The site on this target, a DUF1573 domain-containing protein from an unclassified Flavobacterium, poses a mixed chemical problem. Aromatic rings on its strands lie among acidic and polar side chains, so a binder must cover greasy surface while finding partners for the polar groups it displaces from water.

The target sequence is: MIKRYYITCCLVLTLMSCNSDLTKHKTNIEIQDNNRHYSPILYEQMIELVYKIKNTGKAPLVISDIFTSCACIVINDGTTKMIPIGKEGFIRLSYTASMNIGYAKHHISIFGNFEDNEPRELIFDIHIVPSQLLIKDYEDVFREENLKKGGLKTFIDGDESHKGYYVDE

The starting nanobody is: EVQLVESGGGLVQAGESLRLSCAASGSISSDYNMGWYRQPPGKQREGVAAISSAGRAIYAESVKGRFAISKANAKNTVYLQMNSLRPEDTAVYYCKVWTDDGLYWGQGTQVTVSS

In silico complex, binder last:
């Protein structure tokens, strides 16, 4: 008598639990070319950044929020908020060089149904250069860089793929 | 359904502190993320701080070292301690909660910092 109630109750609870779990599954991603080093840009220049991400887990990815460290970073239309299992999506950003002149490093936090309940980070750095300084000192800097590492073009443009950035090996 | 109630806003002088609270009413899971956003006069809403369900805090560069976000899970409440306030911190402050069940925004609380 007690065993029959217990068996019936467990079966019902198991079915209800399985149904509710289908909407709360966790997943993970792989970020292509994270921790990027962009070519220098001029103060107040705007550039677009696109991160490609792949859902490598066992549930659809739902991005619930994207938190930026600076108002200088805006999330653009065309950003993928839901990525099916095994598929790729894009995070599209605009960056305006309105911060201090010099080196800047930025983090963008992606919140979603990740396996460890922690956000995922998009990372880039960049140098912001005033146009007046670039004109005045350009010849000396350009000469030295050409001798060391294949020229100022690599430093300014990033790699030859015209992505505008490079990543570490 | 979850409703968010912000409190702790007001008028203060530069250099002073305020503590904002955001209490979530209703039934939510303990696995929630929460963030503070602000809308300065005439500007778009911007992120200020966020805290993950595991307790990892994230800050906008403009507030690092001055603001601190924390959670009290037993009360379903998040706090934003705002120290060394500046006139540029003047804004309507909103909390946002995201959970497995949805995204929720508070109605906002005004913070005004006079020089």
């Amino acid at each position: 008598m007690i065993k029959r109630y217990y068996i019936t109750c467990c079966l019902v609870l198991t079915l209800m639990s399985c149904n509710s779990d289908l909407t709360k599954h966790k997943t993970n991603i792989e970020i292509q070319d994270n921790n990027r080093h962009y070519s220098p840009i001029l103060y107040e220049q705007m550039i677009e950044l696109v991160y490609k991400i792949k859902n490598t887990g066992k549930a659809p990815l739902v991005i619930s929020d994207i938190f930026t460290s600076c108002a200088c970073i805006v999330i653009n239309d065309g950003t993928t908020k839901m990525i099916p299992i095994g598929k790729e999506g894009f995070i599209r950003l605009s960056y305006t060089a309105s911060m201090n002149i010099g080196y800047a490093k930025h983090h963008i936090s992606i919140f979603g149904n990740f396996e460890d309940n922690e956000p995922r980070e998009l990372i880039f750095d960049i140098h912001i250069v005033p146009s007046q300084l670039l004109i005045k000192d350009y010849e000396d800097v350009f000469r030295e860089e050409n001798l060391k590492k294949g020229g100022l073009k690599t430093f300014i443009d990033g790699d030859e793929s015209h992505k505008g950035y490079y990543v570490d090996e | 359904e979850v409703q968010l109630v912000e409190s702790g806003g007001g008028l203060v002088q530069a250099g002073e502190s305020l503590r904002l609270s955001c209490a979530a009413s209703g039934s939510i899971s303990s696995d929630y993320n929460m963030g503070w956003y602000r809308q300065p006069p005439g500007k778009q809403r911007e992120g200020v701080a966020a805290i993950s369900s595991a307790g990892r805090a994230i800050y906008a560069e403009s507030v690092k070292g001055r603001f601190a976000i924390s959670k009290a899970n037993a009360k379903n409440t998040v706090y934003l301690q705002m120290n060394s306030l500046r006139p540029e911190d003047t804004a309507v402050y909103y909390c946002k909660v995201w959970t497995d069940d949805g995204l929720y925004w508070g109605q906002g609380t005004q913070v005004t910092v006079s020089s």

Numbering runs sequentially along each chain, without an antibody scheme. All structures and outcomes here are a model's predictions, plausible but untested by experiment.

At the start, the binder's Tyr37, Ala50 and Ile58 rest against target Phe67, while Asn33, Ile58 and Trp98 meet target Phe111. Binder Lys96, Arg56 and Asp100 form salt bridges with target Asp65, Glu121 and Lys26, respectively. Each trial edits the best design so far, called the parent.

## Trial 1: Ala50 and Tyr59

Would glycine in place of Ala50, with phenylalanine in place of Tyr59, be a gain or a loss for binding? A large loss is predicted. In the parent's CDR2, Ala50 lies against target Phe67 and Tyr59 grazes target Ser69. The variant has no reliable placement on the target. Glycine removes a methyl group and loosens the backbone, which may matter, but the edits cannot be separated.

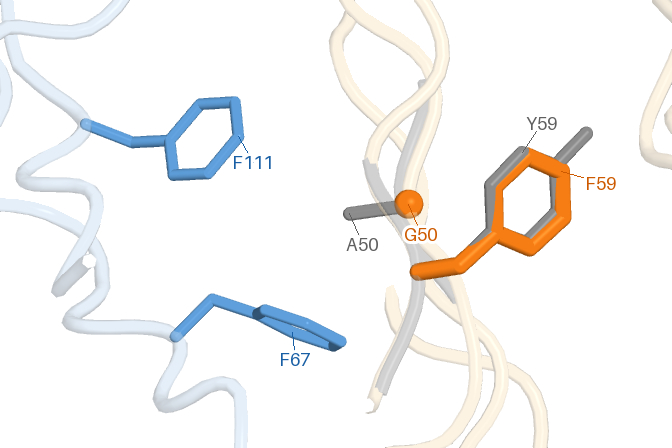
Gly50 and Phe59 overlaid on the parent's pose near target Phe67 and Phe111, with old side chains gray, new ones orange and target residues blue. Here and below, any dashes link polar atoms that lie close in one sampled model; only those that persist from model to model count as bonds in the text.

## Trial 2: Arg56

Is glutamine in place of Arg56 expected to increase affinity? No, a decrease is expected. This CDR2 arginine leans on target Glu118 and pairs with Glu121, and with glutamine the model finds no convincing pose. A neutral amide probably suits these acidic neighbours less well than a positive charge.

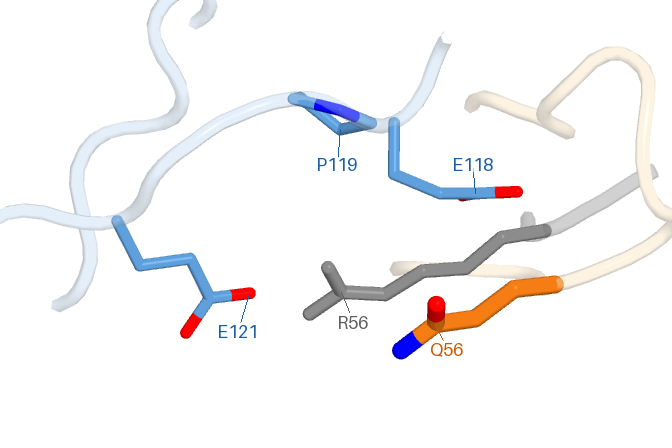
Glutamine in place of Arg56, with target Glu118, Pro119 and Glu121.

## Trial 3: Ala50 and Asp100

Is glycine in place of Ala50, with phenylalanine in place of Asp100, an upgrade or a downgrade? A large downgrade, the model predicts. The edits remove the methyl against target Phe67 and the CDR3 charge that pairs with target Lys26, and the docking becomes uncertain. Both Gly50 variants fare badly, which casts suspicion on glycine without isolating it.

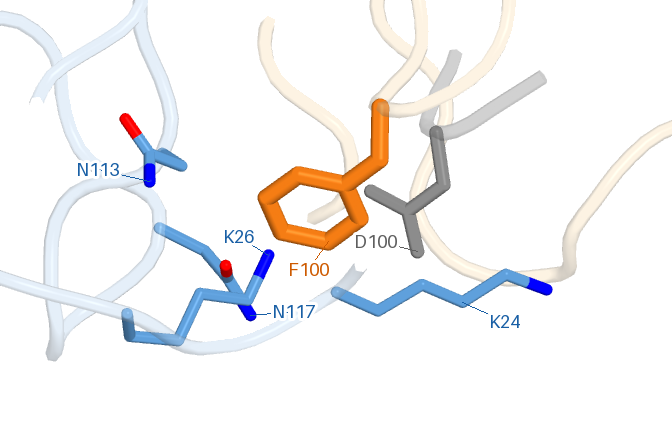
Phenylalanine in place of Asp100, overlaid on the parent's pose, with target Lys24, Lys26, Asn113 and Asn117.

## Trial 4: Asn33

Does methionine in place of Asn33 give a binder at least as good as the parent? No, it is predicted to fall short. Asn33, in CDR1, sits against target Phe111, whereas the methionine variant has no dependable pose. A greasy side chain might seem natural beside a ring, but this longer one may not fit.

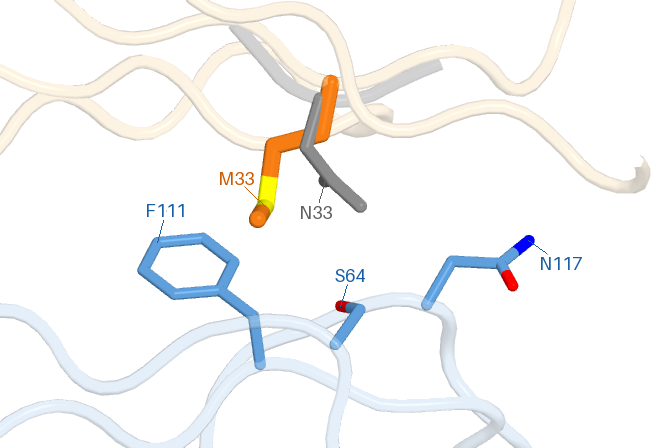
Methionine in place of Asn33, overlaid on the parent's pose, with target Ser64, Phe111 and Asn117.

## Trial 5: Asn33

Does aspartate in place of Asn33 make a stronger binder, a weaker one, or no change? A weaker one is predicted, again without a trustworthy pose. Aspartate keeps asparagine's shape but brings a negative charge beside target Phe111. Taken with methionine, this suggests that the position prefers something both compact and neutral.

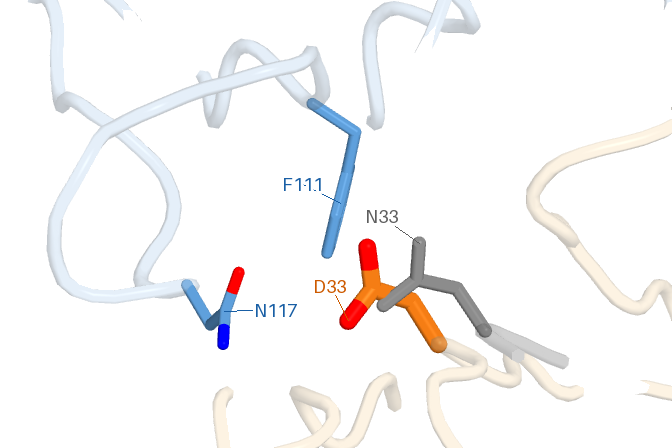
Aspartate in place of Asn33, with target Phe111 and Asn117.

## Trial 6: Ser52 and Trp98

Does aspartate in place of Ser52, with tyrosine in place of Trp98, weaken binding? Yes, according to the model. In the parent, Ser52 of CDR2 hydrogen-bonds to target Glu118, and Trp98 of CDR3 covers target Asp65 and Phe111. The variant's placement is unresolved. Aspartate could repel Glu118 and tyrosine offers a smaller ring, so either might be responsible.

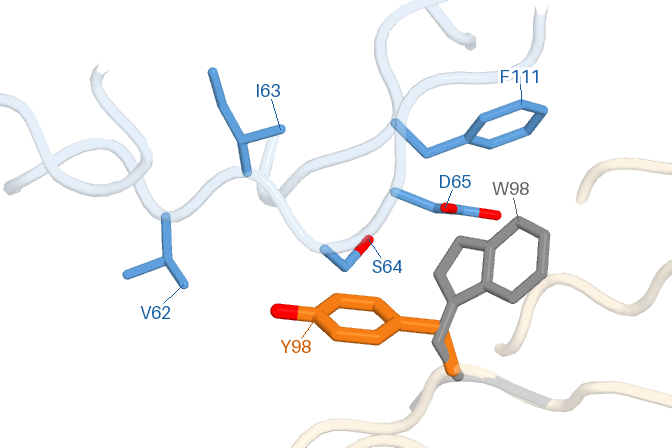
Tyrosine in place of Trp98, overlaid on the parent's pose, with target Val62, Ile63, Ser64, Asp65 and Phe111.

## Trial 7: Ser52 and Tyr59

Would alanine in place of Ser52, with glutamine in place of Tyr59, be a gain or a loss? A predicted loss. Alanine lacks the hydroxyl that bonds to target Glu118, and glutamine replaces the ring that brushes target Ser69. No clear pose emerges. The missing hydrogen bond is a plausible cause, though Tyr59 could also support the binder's own fold.

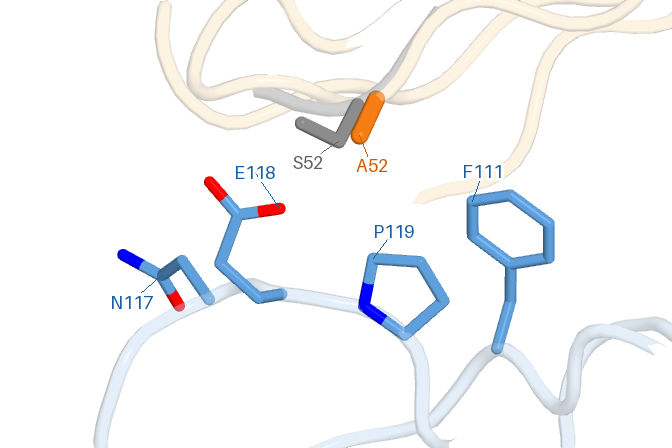
Alanine in place of Ser52, with target Phe111, Asn117, Glu118 and Pro119.

## Trial 8: Thr99

Is aspartate in place of Thr99 expected to increase affinity? Yes, a large increase is expected. Thr99, in CDR3, has no lasting contact with the target, and aspartate only skims target Ser64. Elsewhere, binder Ala54 settles against target Asn117 and Ile58 reaches Pro119, while Asp100 loses its salt bridge to Lys26. The direct contact hardly explains the gain, which may come from a change in how the loops sit. Asp99 is carried forward.

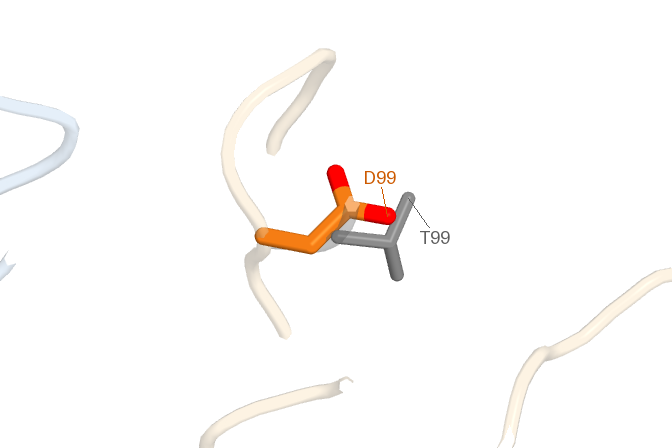
Aspartate in place of Thr99, with no target residue close enough to draw.

## Trial 9: Ala50 and Ser53

Is isoleucine in place of Ala50, with proline in place of Ser53, an upgrade or a downgrade? A predicted downgrade. Isoleucine reaches target Phe111 as well as Phe67, and proline, in CDR2, brushes Glu118 as well as the Asn117 that serine grazes.

Binder Ala54 gains a backbone hydrogen bond to target Glu118, Glu61 rests on Ser69, and Asp100 regains Lys26. However, Tyr37 loses its packing on Phe67, Ala54 on Asn117, and Arg56 on Glu118. Added bulk or a stiffer loop may displace neighbours that already fit well.

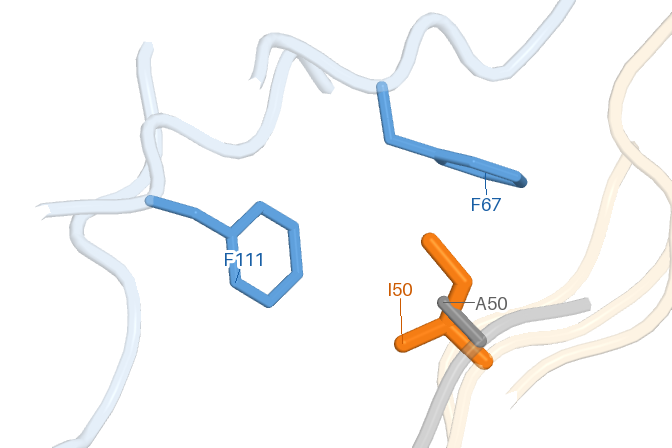
Isoleucine in place of Ala50, with target Phe67 and Phe111.

## Trial 10: Ser52 and Tyr59

Does isoleucine in place of Ser52, with lysine in place of Tyr59, at least match the parent? No, it is predicted to fall far short. Ser52 bonds to target Glu118 and Tyr59 now lightly touches Phe67, but the variant cannot be placed with confidence. Every replacement of Ser52 fares worse, consistent with a need for a small hydroxyl, although each comes with another edit.

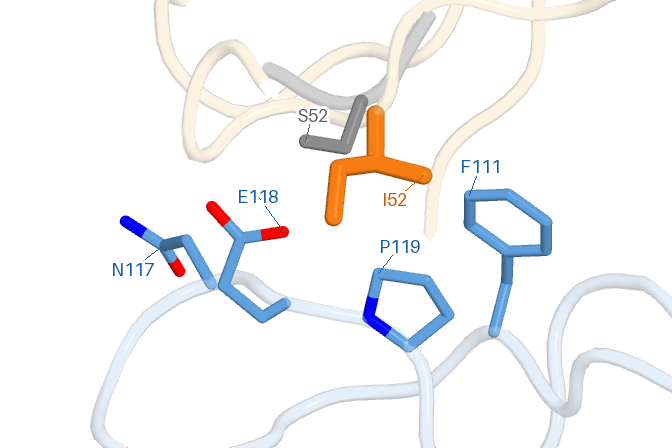
Isoleucine in place of Ser52, overlaid on the parent's pose, with target Phe111, Asn117, Glu118 and Pro119.

## Trial 11: Arg56 and Ile58

Does lysine in place of Arg56, with valine in place of Ile58, make a stronger binder, a weaker one, or no change? A stronger one is predicted. Lysine lies along target Glu118 and Pro119, giving up arginine's salt bridge to Glu121 and hydrogen bond to the Pro119 backbone. Valine, also in CDR2, keeps Phe67 but lets go of Phe111 and Pro119.

Meanwhile, binder Asp31 pairs with target Lys26, Ser52 bonds to the Asn117 backbone, and Trp98 bonds to Ser64. The smaller pair may let the binder seat better, and lysine keeps the charge that glutamine lacks. Neither edit can be credited alone, and both are carried forward.

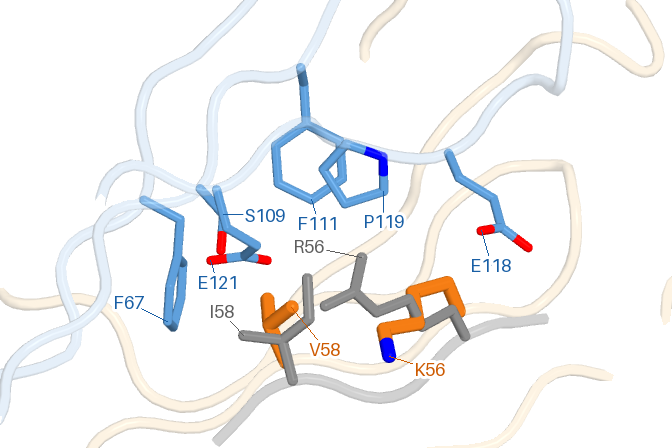
Lysine in place of Arg56 and valine in place of Ile58, with target Phe67, Ser109, Phe111, Glu118, Pro119 and Glu121.

## Trial 12: Asp31 and Ala54

Does serine in place of Asp31, with leucine in place of Ala54, weaken binding? Yes, greatly, in the prediction. Serine loses the CDR1 salt bridge to target Lys26. Leucine, in CDR2, still meets target Asn117, but the pose shifts and binder Ser52 loses its bond to that residue's backbone. Lost charge, added bulk or both could be the cause.

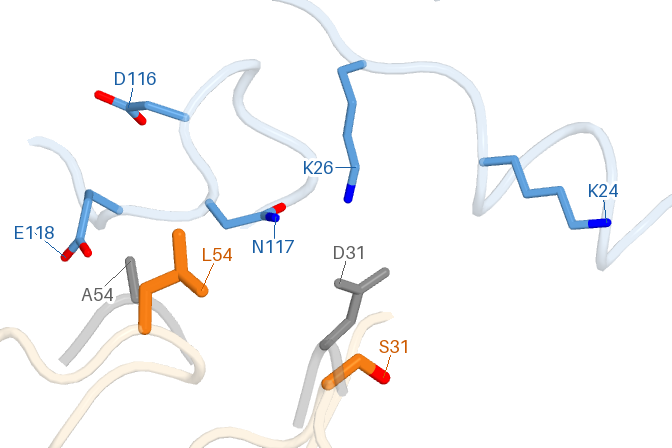
Serine in place of Asp31 and leucine in place of Ala54, with target Lys24, Lys26, Asp116, Asn117 and Glu118.

## Trial 13: Ala54

Would glutamate in place of Ala54 be a gain or a loss? A large loss is predicted. Glutamate keeps contact with target Asn117, yet binder Ser52 loses its hydrogen bond there and Asp31 loses target Lys26. As leucine accompanies similar losses, size is the likely common problem, perhaps worsened here by the nearby acidic Asp116 and Glu118 of the target.

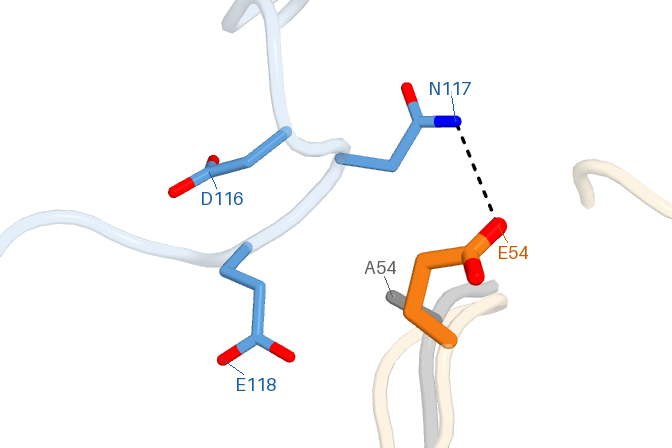
Glutamate in place of Ala54, with target Asp116, Asn117 and Glu118.

## Trial 14: Lys96 and Trp98

Is asparagine in place of Lys96, with tyrosine in place of Trp98, expected to increase affinity? No, a large decrease is expected. In the parent's CDR3, Lys96 pairs with target Asp65, while Trp98 bonds to Ser64 and spreads over Ser64, Asp65 and Phe111. The variant has no credible pose. Asparagine cannot form the salt bridge, and tyrosine may not reproduce the indole's fit, but their shares are unknown.

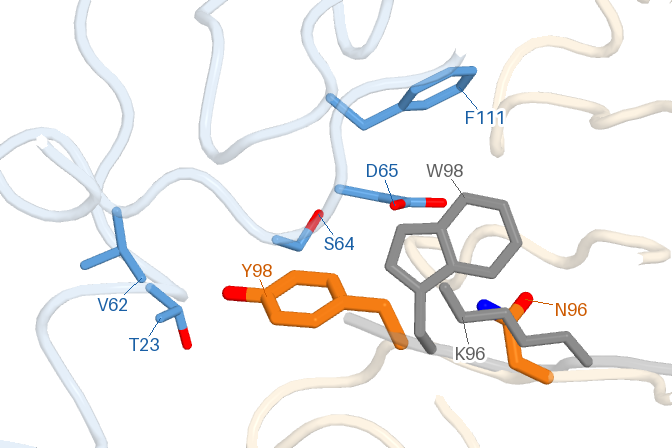
Asparagine in place of Lys96 and tyrosine in place of Trp98, with target Thr23, Val62, Ser64, Asp65 and Phe111.

## Trial 15: Asp101 and Leu103

Is asparagine in place of Asp101, with glutamate in place of Leu103, an upgrade or a downgrade? A predicted upgrade. Of these CDR3 residues, Asp101 only grazes target Thr23 and Leu103 makes no consistent contact. Neither replacement holds on to the target, so the contacts do not explain the improvement. Both edits are kept.

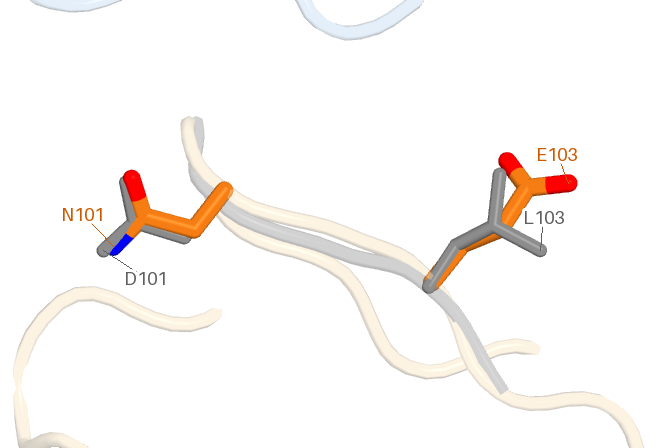
Asparagine in place of Asp101 and glutamate in place of Leu103, with the parent overlaid on the new pose and no target residue close enough to draw.

## What the target wants

The best design combines Lys56, Val58, Asp99, Asn101 and Glu103. It is predicted to bind far better than the start, with a confidently modelled interface.

Its sequence is: EVQLVESGGGLVQAGESLRLSCAASGSISSDYNMGWYRQPPGKQREGVAAISSAGKAVYAESVKGRFAISKANAKNTVYLQMNSLRPEDTAVYYCKVWDDNGEYWGQGTQVTVSS

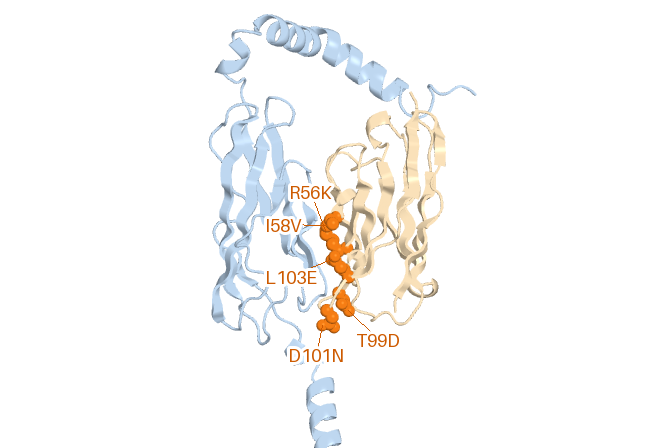
The whole final complex, with the target pale blue, the binder pale orange and side chains that differ from the start as orange spheres.

The predictions favor a close fit over target Phe67 and Phe111, provided by the binder's small Ala50, compact neutral Asn33, Val58, which touches both rings in the final model, and aromatic Tyr37 and Trp98. Around this core, binder Lys96 and Tyr37 answer target Asp65, Trp98 bonds to Ser64, and Asp31 pairs with Lys26. Binder Glu61 also bonds backbone to backbone with target Ser69, though neither it nor Tyr37 is ever edited.

Along the target loop from Asn117 to Pro119, the predictions favor a small hydroxyl at binder position 52, alanine at 54 and a positive side chain at 56. They also favor Asp99 and the Asn101 and Glu103 pair in CDR3, despite little direct contact. They argue against added bulk at 33 or 54, negative charge at 33 and a neutral amide at 56. Less certainly, since the evidence comes from paired edits, they discourage replacing Ala50, Ser52, Lys96 or Trp98.